# Reshaping a minibinder against a DUF2141 protein

The binder covers a patch of strands and loops on a DUF2141 domain-containing protein from Curvibacter. The strands offer mostly nonpolar and aromatic side chains, while the loops mix hydrophobic residues with glycines and two neighboring arginines.

Target sequence: MSILQRAFRVLPAGLVSMFLGAGLAQAADLTVVVGGVTKAEGQVMVALFNDAAGFPRGKVLNGQMTPAKPGQVEVTFKDLAPGTYAVSAYQDLNSNQRLDANMVGMPTEPYGFSRDAKGQFGPPKFGDAAIQVGSEAQRIQFKLSGQ

Starting binder, 94 residues: MSFKELLEKLKKEVKKPKMDRKEAQKILDEIARKLAYYYTPGGFGGEPEDGGEPDYEQMKELRNLMKEVIKKHPEFKKEAEKYLKEYEKAYFNQ

Here is the predicted structure of the unmutated complex.
Amino acid sequence: MSILQRAFRVLPAGLVSMFLGAGLAQAADLTVVVGGVTKAEGQVMVALFNDAAGFPRGKVLNGQMTPAKPGQVEVTFKDLAPGTYAVSAYQDLNSNQRLDANMVGMPTEPYGFSRDAKGQFGPPKFGDAAIQVGSEAQRIQFKLSGQ
Amino acid sequence: MSFKELLEKLKKEVKKPKMDRKEAQKILDEIARKLAYYYTPGGFGGEPEDGGEPDYEQMKELRNLMKEVIKKHPEFKKEAEKYLKEYEKAYFNQ
């Protein structure tokens, strides 16, 4: 009788612990440090992707923007499920929420991708920019370039 | 209109004995918008557009069309040299 009642109480607590341990311990924060910011103008736009088909022009998983500061800026994406992600960033110098381009379509505002990935005639592939997010908080860095 | 279709339109214009400045500029502007779209990171600039990314051969063809303009259409030589210089700088990095 008392052993079964103790087992029942432990079972609910054990069940809650199992859900909390499995679910919450497997969600992690990703801090993205964007370096190579040379001008204190506009905002740094940071986009997070978890789907190769959408990278980098499709629908973002989450996006953040932060005022530009010389050197580097950072943003944090909270509570990410474990998995494969890619990040893009650009500096929106004139706050038009677009990456401006020249007469031949080349970006004139600074931009970059996770792992400092580059493409030859367009953006890099998702796999070239891919990072792994596990169960612990993670910090990545890449630089704005291209002009 | 896809990048391939724009490239074919430009090619037809360049092959004419006399190239129409306004039509050629319109095609080049549309090509520039397509290249900007494919090269620009998404998420903040709008929905994806139709058509595929240009491949290496299509980019070489675009560059070569500017060289053809320089040779065949001297009235546009200066403009074509500017495009050629910018394409080389942006996409061929030599």

All structures and effects here are a model's predictions, plausible but unconfirmed by experiment. Each variant makes replacements in the current lead, the best binder so far, and is judged against it.

## 1. Positions 42 and 91

What happens with p.Gly42Trp in a loop and p.Tyr91Lys in helix 4?

Result: Predicted binding is weaker, and the binder cannot be placed reliably. Gly42 had a backbone hydrogen bond with target Pro56; Tyr91 lay against target Val104 and Phe121 and hydrogen-bonded to the Val104 backbone. Losing either glycine's flexibility or tyrosine's ring could be responsible.

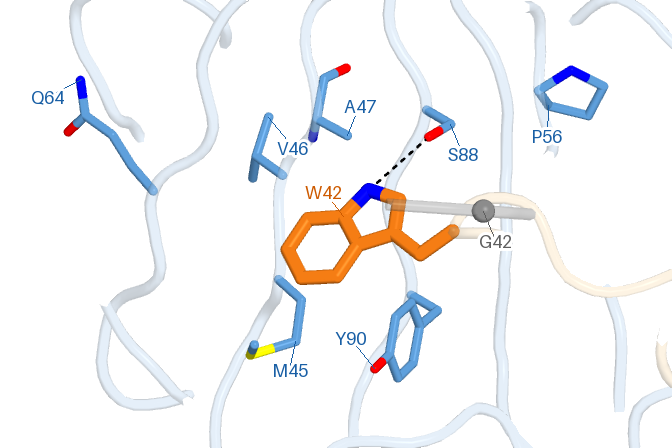
The p.Gly42Trp site with target Met45, Pro56 and Tyr90; close-ups show the old side chain gray, the new one orange and target residues blue. The close-ups each come from a single predicted structure, whose polar contacts are dashed; the text counts only contacts that most of the models share.

## 2. Positions 46 and 83

How does p.Gly46Glu in the loop fare alongside p.Tyr83Trp in helix 4?

Result: Predicted binding is about the same, so the lead stays. Gly46 grazed target Arg57, and Glu46 finds no lasting partner. Trp83 covers target Met103 and Val104 as tyrosine did, suggesting that either ring suits this nonpolar pair.

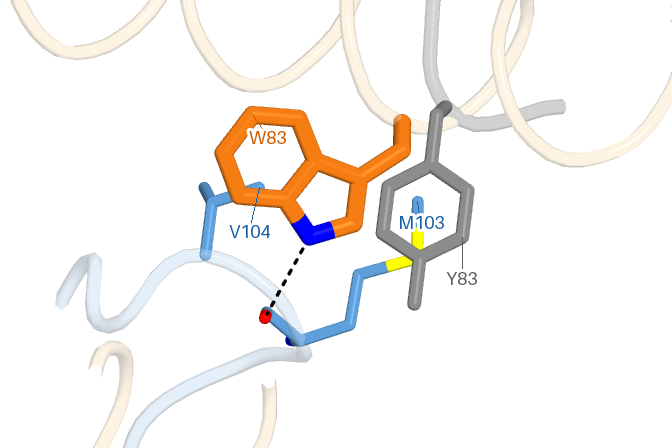
The p.Tyr83Trp site with target Met103 and Val104.

## 3. Positions 37 and 91

What follows from p.Tyr37Glu in helix 2 together with p.Tyr91Ser?

Result: The pair is computed to be unfavorable, leaving no dependable bound structure. Tyr37 had rested against target Arg57. Serine keeps a hydroxyl at 91 but probably cannot reach across target Val104 and Phe121, though either replacement may be at fault.

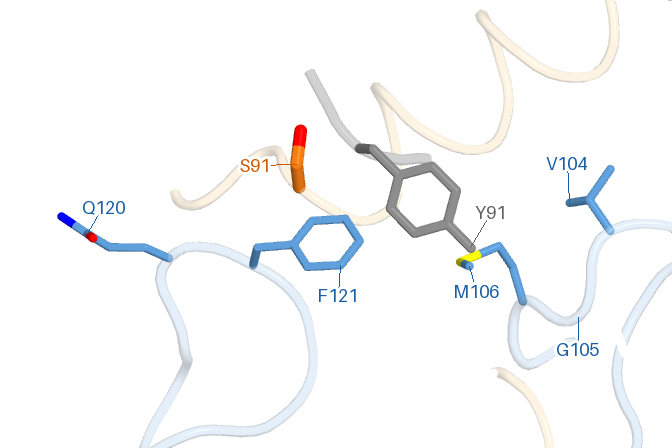
The p.Tyr91Ser site with target Val104, Met106 and Phe121.

## 4. Positions 42 and 86

What does p.Gly42Tyr do when joined by p.Glu86Val in helix 4?

Result: This variant is predicted to destabilize the complex, and its geometry is uncertain. Glu86 had leaned on target Met103 and Val104. A ring at 42 may disturb the backbone bond to target Pro56, which would also fit the tryptophan variant, but neither ring is tested alone.

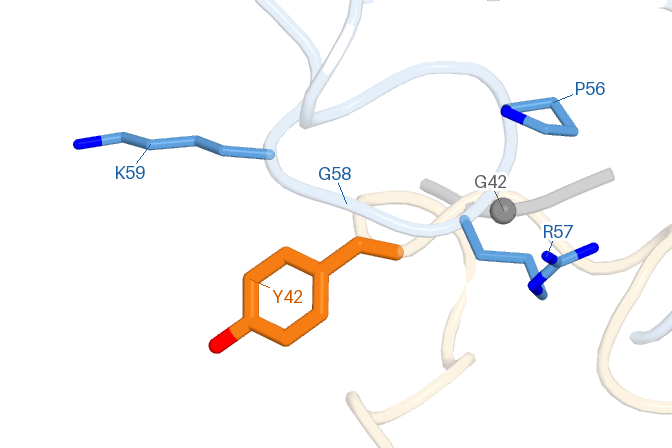
The p.Gly42Tyr site with target Pro56, Arg57 and Gly58.

## 5. Positions 35 and 39

How does the design respond to p.Leu35Lys and p.Tyr39Phe, both in helix 2?

Result: Computed binding is essentially unchanged, and neither is kept. Leu35 only skimmed the target, whereas Lys35 meets target Gly105 and hydrogen-bonds to the Phe121 backbone. The ring at 39 trades target Met106 and Phe121 for Leu99, Tyr111, Phe113 and Pro123. Binder Pro41 loses target Leu99 and Phe113, so gains and losses may cancel.

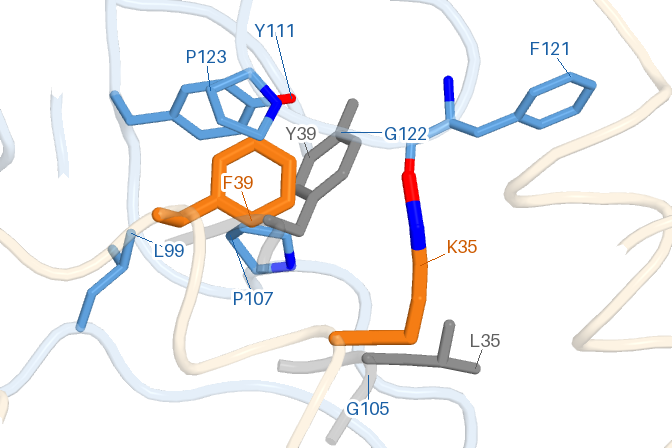
The p.Tyr39Phe and p.Leu35Lys sites with target Gly105, Tyr111 and Phe121.

## 6. Position 38

What is the effect of p.Tyr38Met alone, in helix 2?

Result: Predicted binding is stronger, and this becomes the current lead. Tyr38 offered a backbone hydrogen bond to target Arg57; Met38 instead nestles against target Phe121 and Pro123. Its flexible, nonpolar chain plausibly fits those rings well. Binder Ala36 also gains a backbone hydrogen bond with target Gly105.

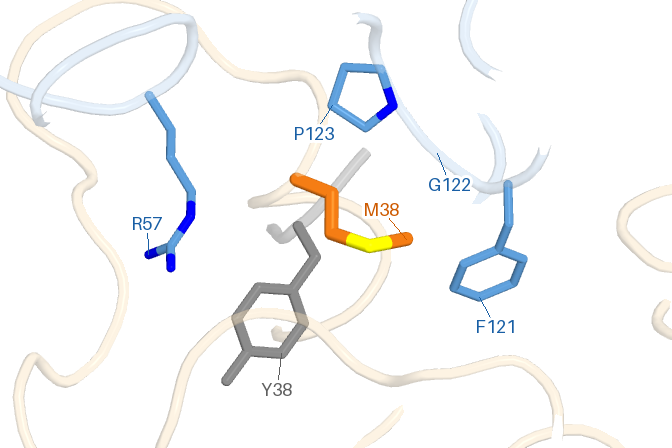
The p.Tyr38Met site with target Arg57, Phe121 and Pro123.

## 7. Positions 39 and 40

What comes of p.Tyr39Trp with p.Thr40Asn in the adjoining loop?

Result: The pair is computed to be roughly neutral and is not adopted. Trp39 keeps tyrosine's partners and adds target Leu99 and Phe113, while Asn40, like threonine, only brushes the surface. Broader contact need not improve a prediction.

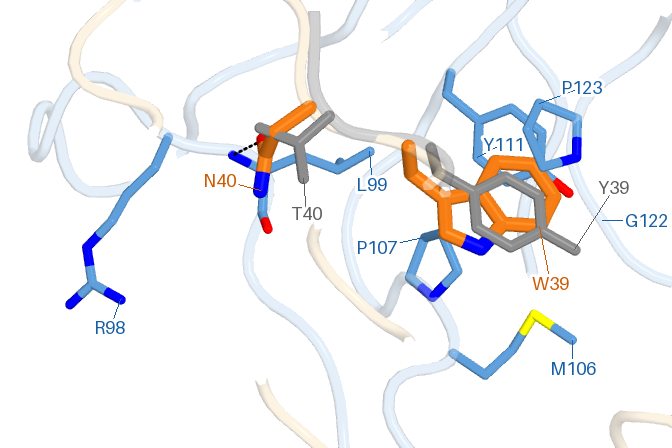
The p.Tyr39Trp and p.Thr40Asn sites with target Leu99, Pro107 and Tyr111.

## 8. Positions 53 and 55

What if the loop carries p.Glu53Lys and p.Asp55Leu?

Result: Predicted binding is weaker. Glu53 formed a salt bridge with target Arg57, whereas Lys53 has no stable contact. The charge reversal plausibly costs more than Leu55 gains by settling against target Phe121, although binder Met59 also loses touch with that ring.

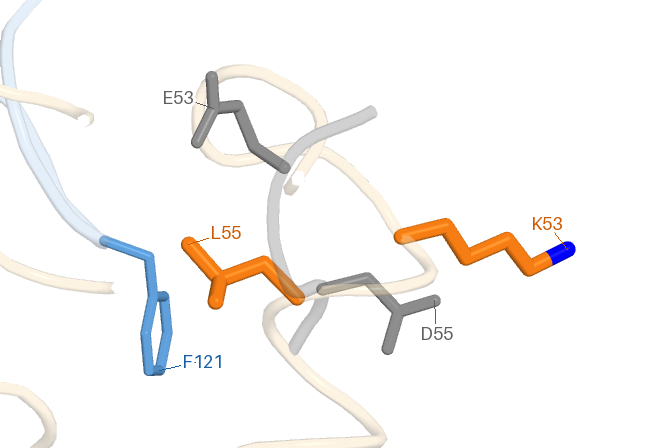
The p.Glu53Lys and p.Asp55Leu sites with target Phe121, the old binder overlaid on the new pose.

## 9. Positions 36 and 37

Where do p.Ala36Gln and p.Tyr37Asp in helix 2 take the design?

Result: Together they are predicted to stabilize the complex, and both enter the current lead. Gln36 keeps the backbone bond with target Gly105, reaches Ala101 and hydrogen-bonds to the Leu99 backbone. Asp37 has less contact with target Arg57 than tyrosine had, but its negative charge may suit that neighbor. The credit cannot be divided.

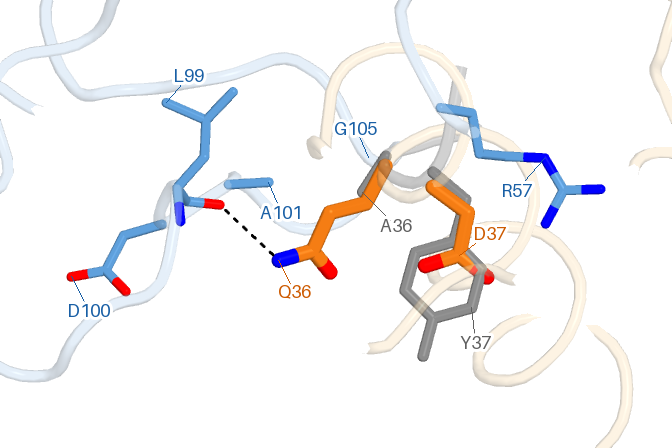
The p.Ala36Gln and p.Tyr37Asp sites with target Arg57, Leu99, Ala101 and Gly105.

## 10. Positions 36 and 39

How does p.Gln36Ala fare when paired with p.Tyr39Asn?

Result: Predicted binding is far weaker. Ala36 lacks the hydrogen bonds that Gln36 made. Tyr39 spanned target Met106, Pro107, Tyr111, Gly122 and Pro123; Asn39 retains only Pro107 and adds a hydrogen bond to the Gly105 backbone. A small polar group probably fills this largely nonpolar site poorly.

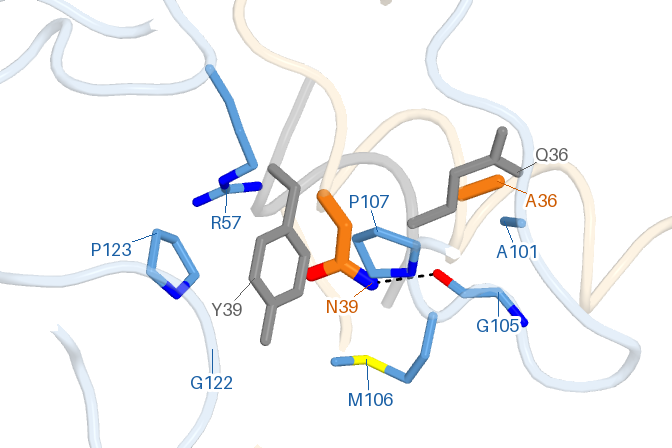
The p.Tyr39Asn and p.Gln36Ala sites with target Ala101, Gly105 and Pro107.

## 11. Position 38

What does p.Met38Val do by itself?

Result: It is computed to be strongly unfavorable. Val38 touches target Arg57 and Pro123 but misses Phe121. Tyrosine did not pack against that ring either, suggesting that methionine's reach and flexibility matter beyond simple hydrophobicity.

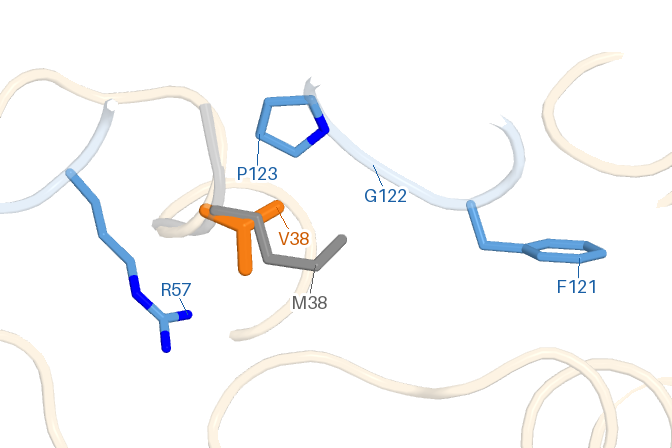
The p.Met38Val site with target Arg57, Phe121 and Pro123.

## 12. Positions 37 and 83

What happens when p.Asp37Tyr accompanies p.Tyr83Phe?

Result: The pair is predicted to destabilize the complex greatly. Residue 37 still only grazes target Arg57, and residue 83 still covers target Met103 and Val104, though binder Glu86 loses Met103. The contacts do not explain so large a drop; the missing charge or hydroxyl may matter.

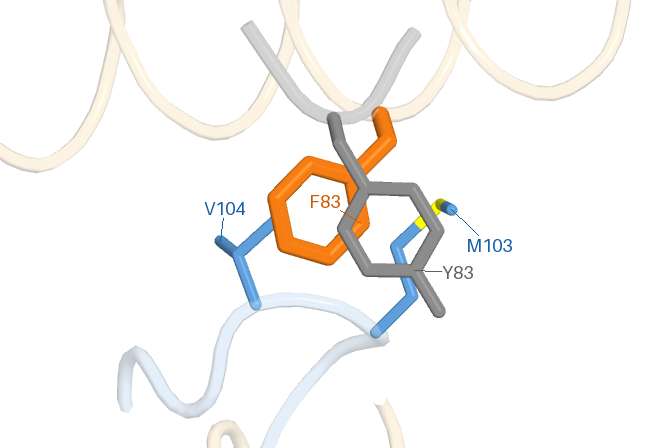
The p.Tyr83Phe site with target Met103 and Val104.

## 13. Positions 44 and 91

What about p.Phe44Val in the loop plus p.Tyr91Arg?

Result: Predicted binding is much weaker, with no trustworthy arrangement of the complex. Phe44 has no persistent contact in the current lead, whereas Tyr91 lies against target Val104, Met106 and Phe121 and hydrogen-bonds to the Val104 and Met106 backbones. Suspicion falls on 91, although it is never changed alone.

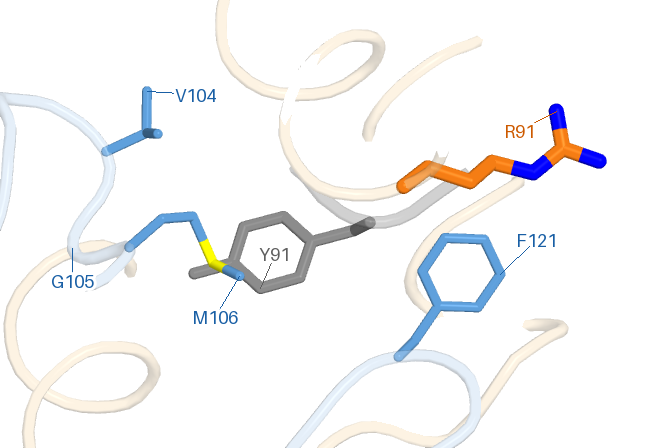
The p.Tyr91Arg site with target Val104, Met106 and Phe121.

## 14. Positions 39 and 53

How do two leucines, p.Tyr39Leu and p.Glu53Leu, affect the complex?

Result: They are computed to be highly unfavorable, and the binder's placement is unresolved. The variant removes both the ring beside target Pro107 and Pro123 and the charge paired with target Arg57. Either loss could contribute.

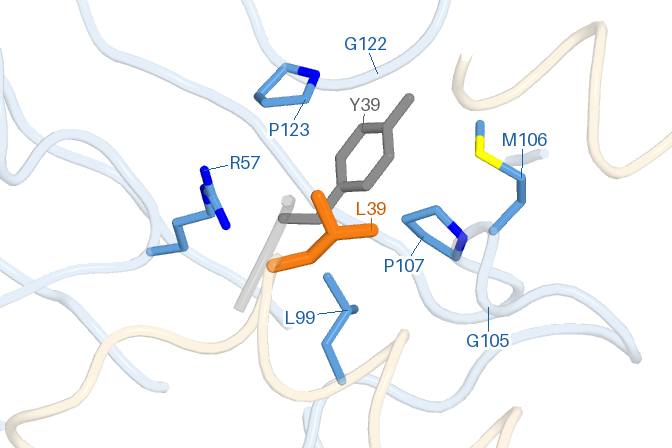
The p.Tyr39Leu site with target Met106, Pro107 and Pro123.

## 15. Position 40

What follows from p.Thr40Phe alone?

Result: Predicted binding is weaker. Threonine made only glancing contact, while Phe40 presses against target Tyr90, Arg98 and Leu99. Added contact does not explain the decline; perhaps the bulky ring strains the binder's loop.

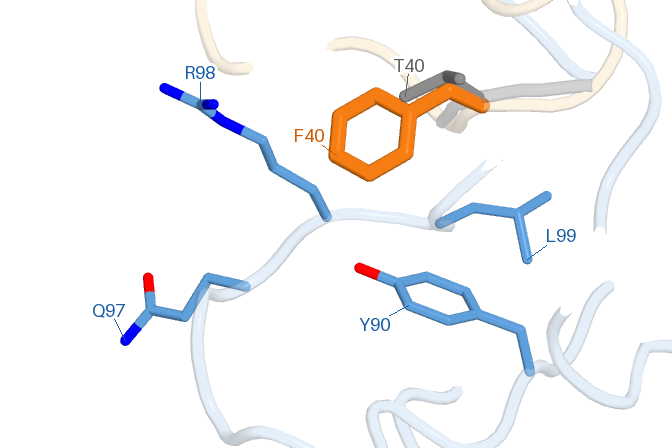
The p.Thr40Phe site with target Tyr90, Arg98 and Leu99.

## 16. Positions 41 and 55

What if the loop takes p.Pro41Tyr and p.Asp55Leu?

Result: A large destabilization is predicted, and no convincing bound structure emerges. Pro41 sat against target Ala47 and Tyr90, and its rigid ring may shape the loop. However, Asp55, which skims target Phe121, also became leucine in unfavorable variant 8, so that replacement may share the blame.

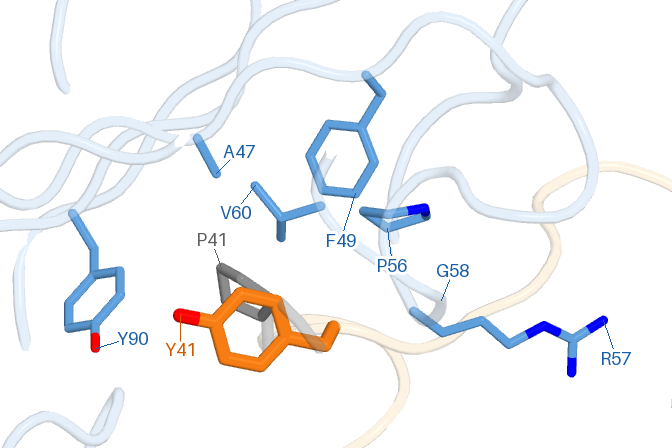
The p.Pro41Tyr site with target Ala47, Phe49 and Tyr90.

## 17. Positions 36 and 47

What comes of p.Gln36Ala combined with p.Glu47Ser in the loop?

Result: The pair is computed to be favorable and becomes the current lead. Glu47 had no steady partner, while Ser47 hydrogen-bonds through its backbone to target Arg57. Ala36 gives up target Leu99 and Ala101 but keeps the Gly105 backbone bond. Elsewhere, binder Thr40 takes over contact with target Tyr90 from binder Pro41. Glutamine appears dispensable here, which points toward Asn39 as the problem in variant 10.

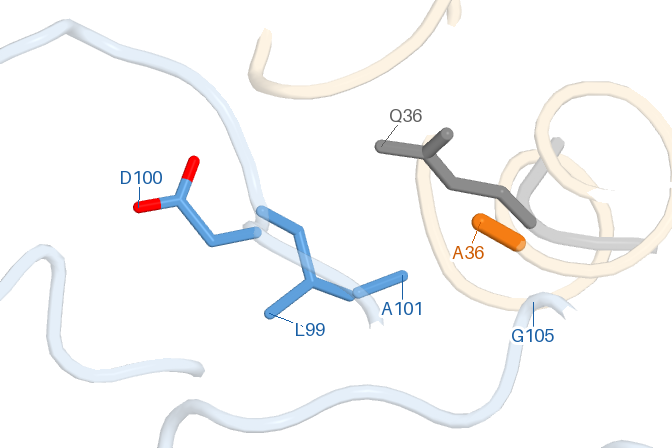
The p.Gln36Ala site with target Leu99, Ala101 and Gly105.

## 18. Positions 33 and 39

How does p.Arg33Lys in helix 2 fare with p.Tyr39Trp?

Result: Predicted binding is far weaker. Arg33 lay against target Arg98 despite their like charges; Lys33 loses that packing but remains close enough for repulsion. Trp39 adds target Leu99 and Met106, yet binder Asp37, Met38 and Thr40 lose their packing against target Arg57, Phe121 and Tyr90, respectively. Tryptophan seemed tolerated in variant 7, so lysine or the changed surroundings may be responsible.

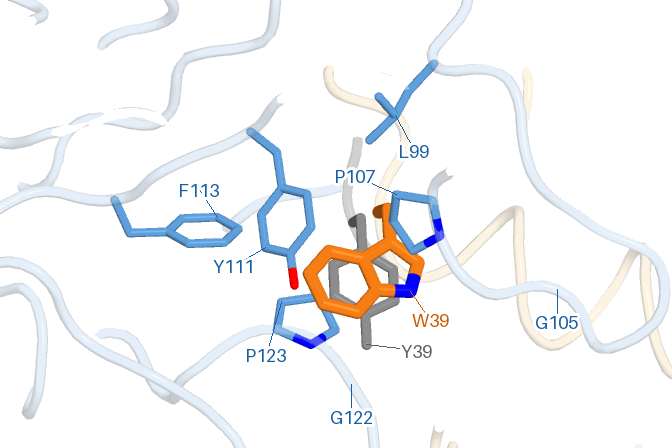
The p.Tyr39Trp site with target Leu99, Pro107, Tyr111 and Phe113.

## What this target wants from a binder

The best design is variant 17, carrying p.Tyr37Asp, p.Tyr38Met and p.Glu47Ser, with position 36 back at alanine. Its predicted binding is far stronger than the starting binder's, and its interface is modelled with confidence.

Final sequence: MSFKELLEKLKKEVKKPKMDRKEAQKILDEIARKLADMYTPGGFGGSPEDGGEPDYEQMKELRNLMKEVIKKHPEFKKEAEKYLKEYEKAYFNQ

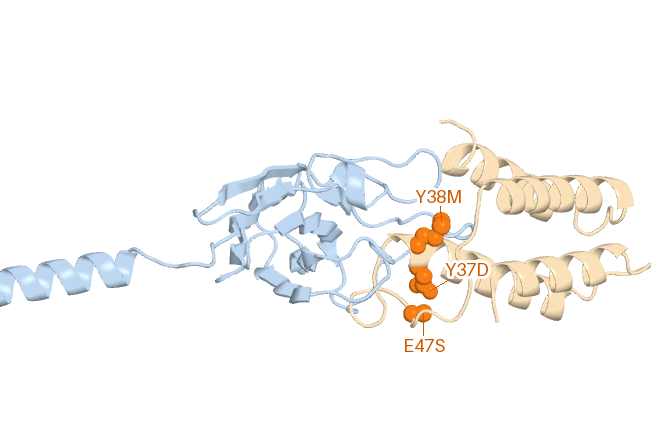
The whole final complex, with the target pale blue, the binder pale orange and side chains that differ from the start as orange spheres.

The predictions favor well-fitted nonpolar side chains against the target's loops. The clearest case is flexible methionine at binder position 38, against target Phe121 and Pro123. Paired replacements also suggest keeping an aromatic ring at 39, most safely tyrosine, beside target Pro107, and tyrosine at 91 for packing and hydrogen bonds around target Val104 and Met106.

Around target Arg57, the predictions favor acidic residues at binder positions 37 and 53, both salt-bridged to it in the final model, along with a backbone hydrogen bond from Ser47. Binder position 36 can bond to target Gly105 through its backbone as either alanine or glutamine.

They disfavor valine at binder position 38 and phenylalanine at 40. Less certainly, they advise against rings at 42, replacing Pro41 or Tyr91, shrinking Tyr39, and removing the negative charges near target Arg57.